Target, a DUF1573 domain-containing protein from Flavobacteriaceae: MKLKYILVSSLLLAFVFSMAQDKGSLVFDNTVCNYGTLKYGEYAECEFNFTNNGKSDLLINSVKSNSRSLTFKLTDSLILKNQKGKLIVIYDTNDEGPIRKTITIFSDGEPSVYTLSLKGRVLPKP

Starting binder, a nanobody: QVQLQESGGGLVQAGGSLRLSCAASGRGVRIFGMGWYRQAPGKERELVATINDDGRTNYADSVRGRFTIARDNAKNTVYLQMNSLNPEDTAVYYCNALALDLLESEIDRYWGQGTQVTVSS

The predicted pose of the binder on its target:
Amino acid sequence: MKLKYILVSSLLLAFVFSMAQDKGSLVFDNTVCNYGTLKYGEYAECEFNFTNNGKSDLLINSVKSNSRSLTFKLTDSLILKNQKGKLIVIYDTNDEGPIRKTITIFSDGEPSVYTLSLKGRVLPKP
Amino acid sequence: QVQLQESGGGLVQAGGSLRLSCAASGRGVRIFGMGWYRQAPGKERELVATINDDGRTNYADSVRGRFTIARDNAKNTVYLQMNSLNPEDTAVYYCNALALDLLESEIDRYWGQGTQVTVSS
């Protein structure tokens, strides 16, 4: 009994250790982008630049937001070790009023989740 | 929603070739990138190759020089040409696609059901 539990426990520890992997990690140049005051219908984009300074390649699995007024461009979803990438966020300025939006990026890295913020305001239609 | 339809897997002798295809379809989406992953029995899923919408590619070291990924953007279809196959390439090959949902303003990764590739000696 005790020897079998020690063997199983050692196998579980070895399994956990063998599944532990070096992971990617994104570092953003900025985590808040302010569009400022925008005219109704004006083209508006924000840019979030990042670098994978982790120990492995990083895979972006999803980009979510609390708004349907956004359009995304993502330069790469597999970010090699030491590589740079960019998320471009275009705001629909037909959606007038304050901009207070959150973007969440899900990845296989550590941390696995990153939060970005958008600020600004769209003036009423003239 | 994105649907991925894989084809081209099968049994091949060592040194042989296979060409995998994966067609992505979905209403109201824009596909940014596509790729191939594989999983052999008892192993974790691993990257094989990726291609983004501007044609930039990346390959795992174990397949570089033997495999070629290509994309037909008009058909949202990705191909994997696999040459000089060896038994170590035996795995289920999964297509994936990263897609922007234009209505929900979200990017998500979608996976195919997989296609078996078996390389015999």

The site spans target strand residues Asn61 to Lys64, Leu70, Phe72 and Leu74, plus nearby loops carrying Arg68, Asp76 and Ser77. Numbering is sequential along each chain, with no antibody scheme. Every structure and binding outcome here is computed, and none has been measured.

The first design changes the binder's Phe32 to His, in CDR1, where the phenyl ring rests against target Lys73. With this change, the binder is predicted to bind about as strongly. His32 hydrogen bonds to the backbone of target Leu74, apparently an even trade, so the starting design remains the running best.

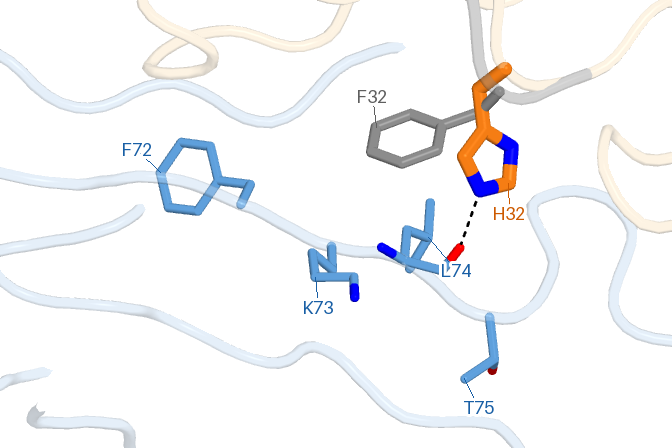
Phe32 to His near target Lys73 and Leu74, with the old side chain gray, the new one orange and target residues blue. Each close-up shows one of several predicted models, with close polar atoms joined by dashes; the description keeps to bonds found in a majority of the models.

Next come Phe32 to Tyr and, in CDR3, Asp108 to Asn, replacing the residues that meet target Lys73 and form a salt bridge with target Lys64, respectively. The model indicates essentially unaltered binding. Tyr32 hydrogen bonds to the target's Phe72 backbone, while Asn108 only grazes the strand. Either both changes are mild or they cancel, and neither is kept.

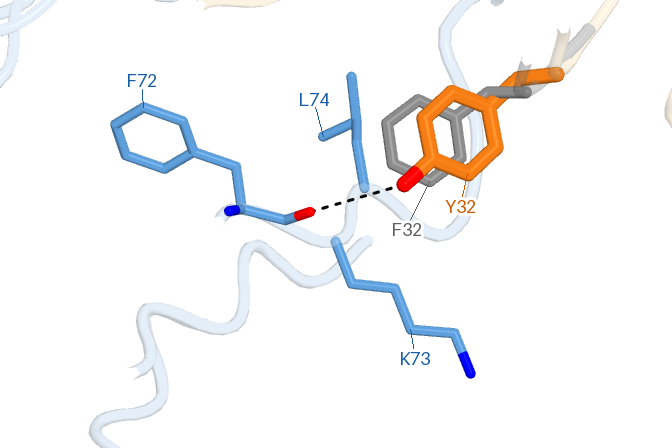
Phe32 to Tyr beside target Phe72, Lys73 and Leu74.

Binder Leu98, in CDR3, lies against target Ser77. Changing Leu98 to Lys renders the binder far less potent in the prediction. No reliable bound arrangement emerges, plausibly because a charge is costly to bury near target Ile60 and Leu74.

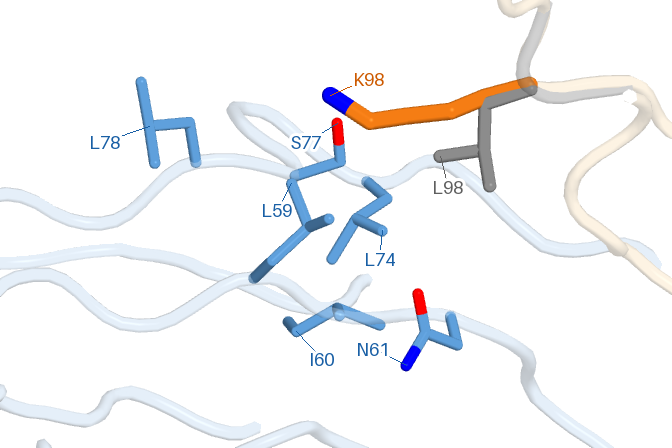
Leu98 to Lys, overlaid on the earlier pose, near target Ile60, Leu74 and Ser77.

Now take Glu104 to Gly with Ile107 to Thr. Binder Glu104 pairs with target Arg68, while Ile107 nestles against target Val63 and Phe72 and shares a backbone hydrogen bond with Val63. Predicted binding goes down sharply. Thr107 keeps the backbone bond but loses the hydrophobic contacts, and Gly104 makes no lasting contact. Binder Ser105 also loses its bond to target Leu70, and binder Arg30 approaches the like charge of target Lys73. Either change could be responsible.

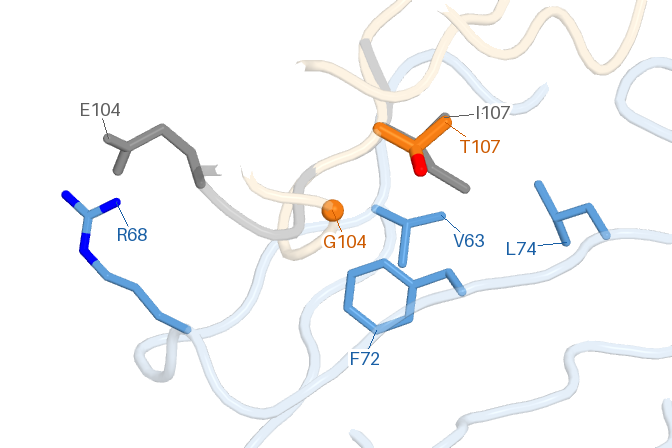
Ile107 to Thr and Glu104 to Gly, with target Val63, Arg68 and Phe72.

Binder Leu100 only brushes target Thr71 and Phe72. For the Leu100 to Ile variant, computed affinity is lower than the running best. Ile100 still skims Phe72, so the contacts do not explain the drop.

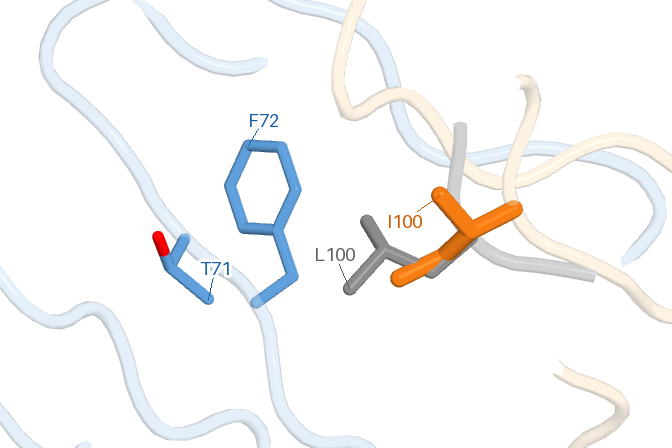
Leu100 to Ile beside target Thr71 and Phe72.

Ile107 to Pro replaces the binder residue that meets target Val63 through both backbone and side chain. So changed, the binder is expected to bind much less strongly. The model cannot place it with confidence. Proline has no backbone NH and restricts the chain, which probably disrupts pairing with the target strand.

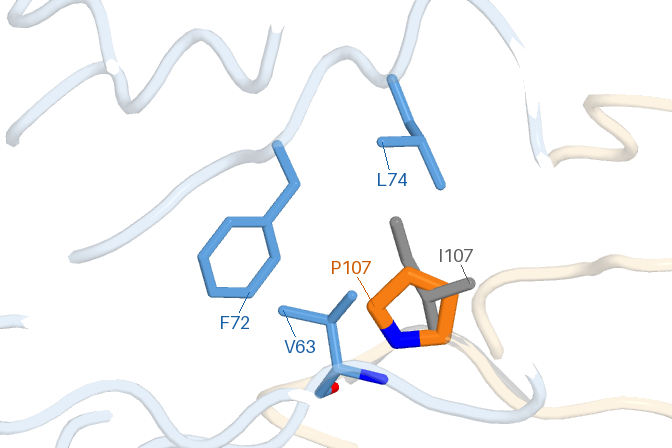
Ile107 to Pro, overlaid on the earlier pose, by target Val63, Phe72 and Leu74.

Glu104 to Asp shortens the binder's partner for target Arg68. The prediction is impaired binding. Asp104 holds no consistent contact, and the bond from binder Ser105 to target Leu70 disappears. The shorter acid may not reach the arginine.

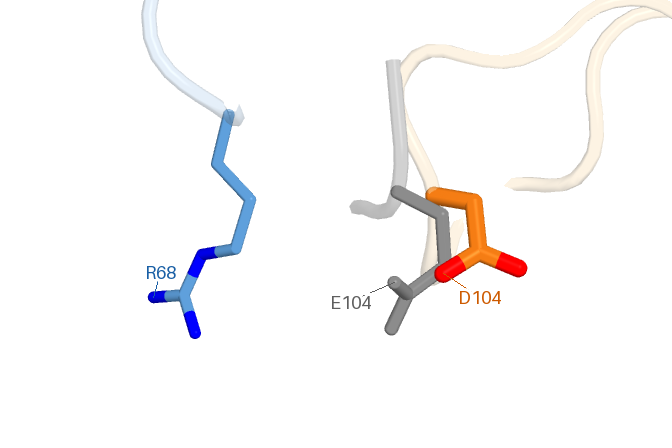
Glu104 to Asp near target Arg68.

Binder Glu106 lies along target Lys64 and forms a salt bridge with it. Changing Glu106 to Asp leaves modelled potency about the same. Asp106 retains both interactions and bonds to the target's Ser65 backbone, while binder Leu98 gains contact with target Asn61. These gains may offset the accompanying loss of the Glu104 bridge and the Ser105 bond to Leu70. The running best stands.

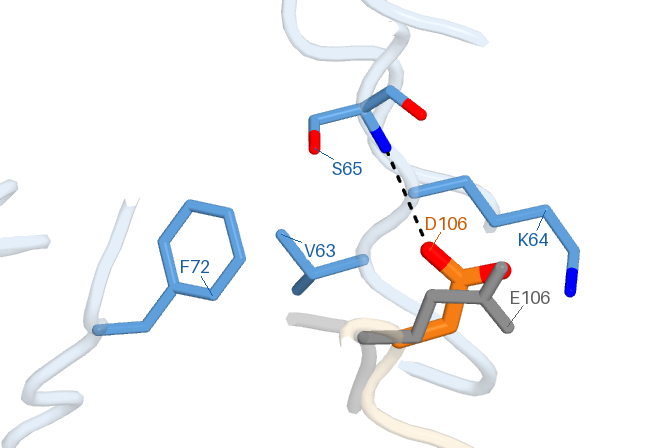
Glu106 to Asp beside target Lys64 and Ser65.

With Glu106 to Trp, the same partner of target Lys64 becomes a large aromatic. Computed binding goes down. Trp106 still leans on the lysine but cannot pair with its charge. The knock-on shifts match those with Asp106, which suggests that the acid matters here.

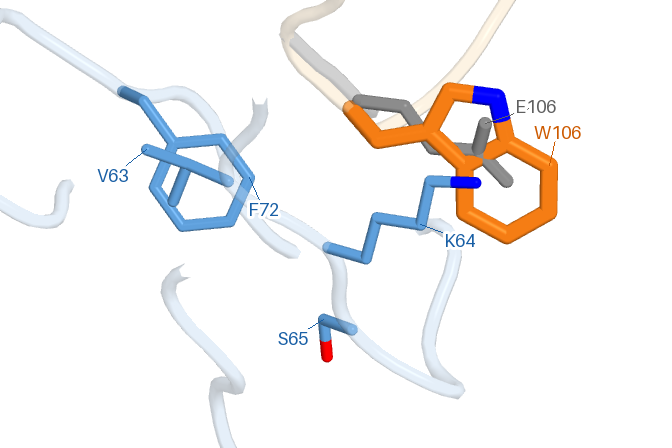
Glu106 to Trp beside target Lys64 and Ser65.

Binder Arg109 contacts target Leu59 and Asn61, hydrogen bonds to the Ile60 backbone, Asn61 and Ser77, and pairs backbones with Asn61. The Arg109 to Glu variant has far lower predicted affinity. No dependable complex results, probably because a shorter acid cannot replace arginine's reach and hydrogen bond donors.

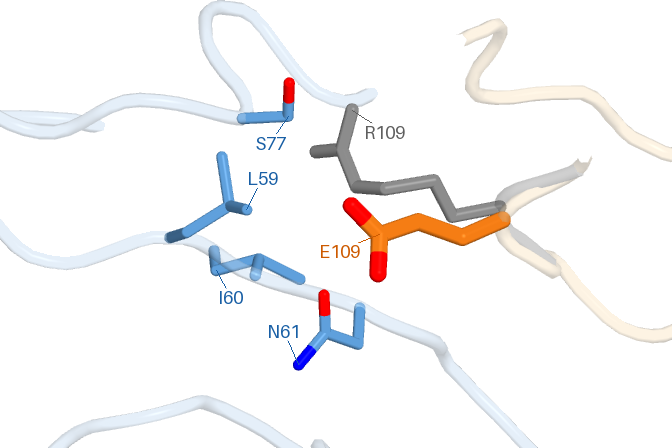
Arg109 to Glu, overlaid on the earlier pose, with target Leu59, Ile60, Asn61 and Ser77.

Another design combines Leu100 to Ile, at the binder's glancing contact with target Thr71 and Phe72, and Ile107 to Val, against target Val63 and Phe72. This binder is predicted to bind less strongly. Val107 preserves the backbone bond and both hydrophobic contacts, and Ile100 again just skims Phe72. Since Ile100 alone gives a drop too, valine may well be tolerated.

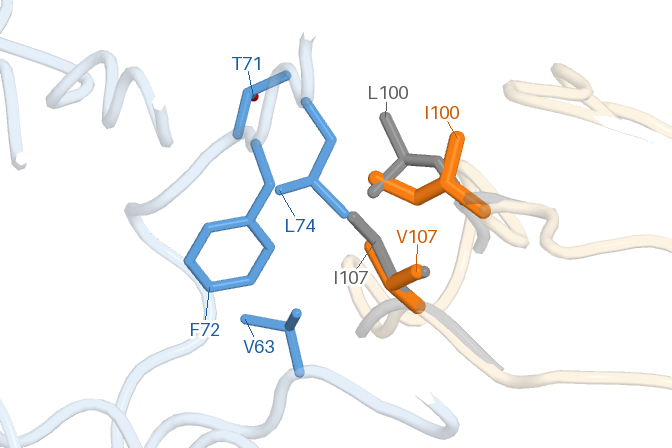
Ile107 to Val and Leu100 to Ile, with target Val63, Thr71 and Phe72.

Next are Gly33 to Asp, at a CDR1 position with no regular target contact, and Leu98 to Phe, against target Ser77. The model indicates improved binding. Asp33 hydrogen bonds to Ser77, and Phe98 spreads across target Ile60, Asn61, Leu74 and Ser77, although binder Phe32 eases off target Lys73. The ring likely fills space that leucine leaves open, but the two changes cannot be credited separately. Both are carried forward in the new running best.

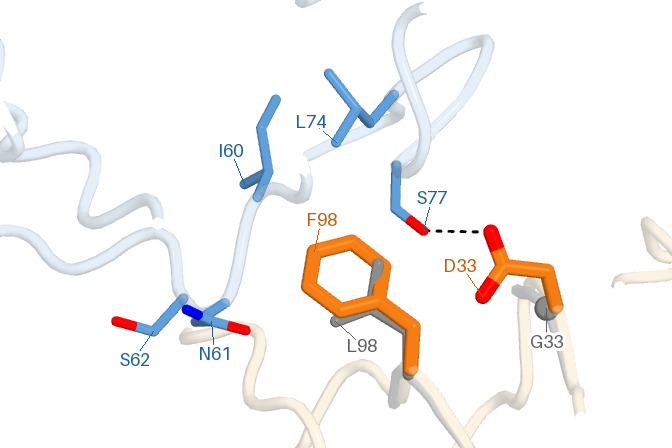
Leu98 to Phe and Gly33 to Asp, with target Ile60, Asn61, Leu74 and Ser77.

On this background, binder Phe32 hardly reaches target Phe72 and Lys73. Changing Phe32 to His now makes the binder more potent in the prediction. His32 bonds to the target's Leu74 backbone and sits against Leu74 and Asp76, while binder Phe98 adds contact with target Ser62. The change was neutral earlier, so its value seems to depend on its neighbours: here phenylalanine has little left to lose. His32 joins the running best.

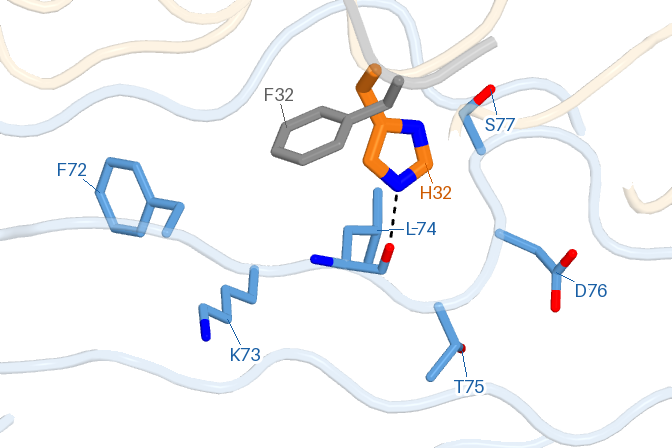
Phe32 to His on the Asp33 and Phe98 background, near target Leu74 and Asp76.

Asp33 to Leu and Ile107 to Tyr replace the binder's hydrogen bond partner for target Ser77 and its contact with target Val63 and Phe72. Expected binding goes down. Leu33 scarcely meets Ser77, while Tyr107 keeps the old contacts and adds packing and a hydrogen bond at target Leu74. Binder Arg109 gains a bond to the Ser77 backbone, but His32, Phe98 and Ser105 each give up an interaction. The lost Asp33 bond or crowding by tyrosine could outweigh the gains.

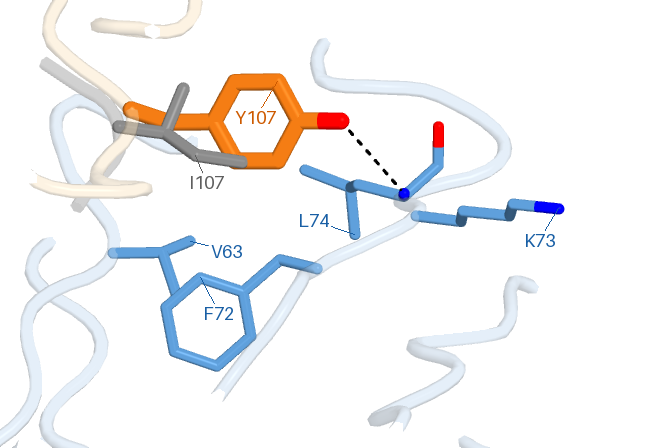
Ile107 to Tyr among target Val63, Phe72 and Leu74.

Binder Ser105 sits against target Arg68 and Leu70 and bonds to their backbones, while Arg109 engages target Leu59 to Asn61 and Ser77. For Ser105 to His with Arg109 to Lys, predicted affinity is far below the running best. The model finds no convincing placement. Histidine may be too bulky, and lysine may be unable to reproduce arginine's bonding despite its charge, but the effects are not separated.

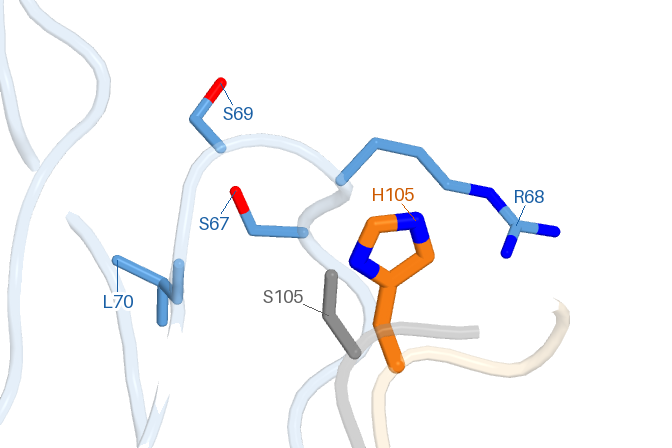
Ser105 to His, overlaid on the earlier pose, by target Ser67 to Leu70.

Arg56 to Asn, in CDR2, replaces a residue that pairs with target Asp76 and bonds to the Thr75 backbone. It comes with Ser105 to Asp, at the binder's contact with target Arg68 and Leu70. This design is expected to bind less strongly. Asn56 has no stable contact, Asp105 pairs with target Arg100 instead of its old partners, and binder Ile107 loses its packing with target Val63. The new salt bridge apparently cannot cover the combined losses.

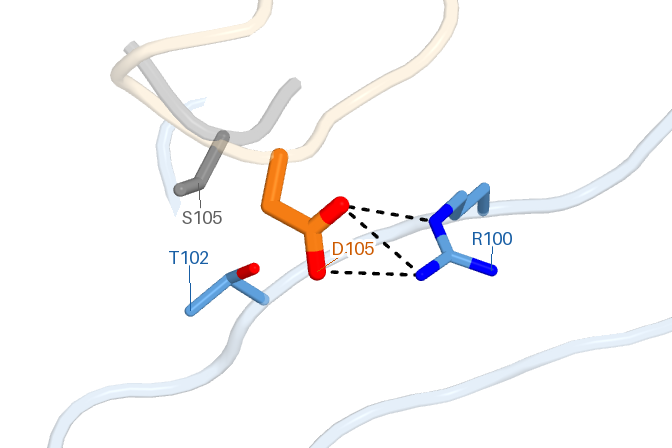
Ser105 to Asp, with the old binder overlaid on the new pose, near target Arg100 and Thr102.

The best design overall carries Phe32 to His, Gly33 to Asp and Leu98 to Phe. It is predicted to bind far better than the start, with a confidently modelled interface.

Final sequence: QVQLQESGGGLVQAGGSLRLSCAASGRGVRIHDMGWYRQAPGKERELVATINDDGRTNYADSVRGRFTIARDNAKNTVYLQMNSLNPEDTAVYYCNAFALDLLESEIDRYWGQGTQVTVSS

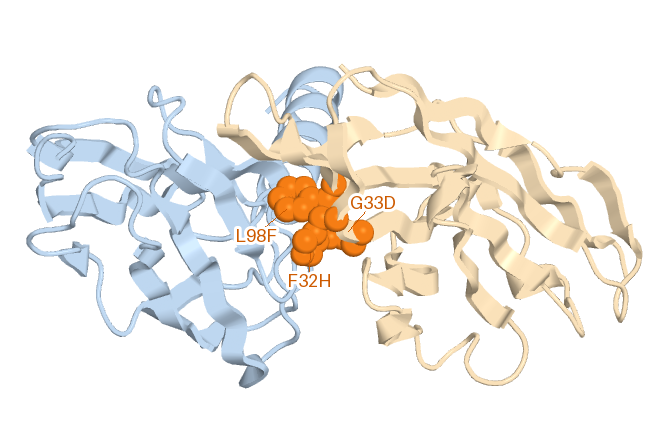
The final complex, with the target pale blue, the binder pale orange and the changed side chains as orange spheres.

The predictions favor a binder whose CDR3 pairs backbones with target Asn61 and Val63. That calls for arginine at binder position 109 and a branched hydrophobic residue at 107, against target Val63 and Phe72. They also favor an acid at 106 facing target Lys64, and the combination of Phe98, Asp33 and His32 around target Leu74 to Ser77. Ser105 and Arg56 look worth keeping, though they are only changed in paired designs. Leu100 and Glu104 are also best left alone, even though neither is a firm contact in the final model. The changes to avoid are lysine at 98, proline at 107, an acid at 109 and loss of the charge at 106.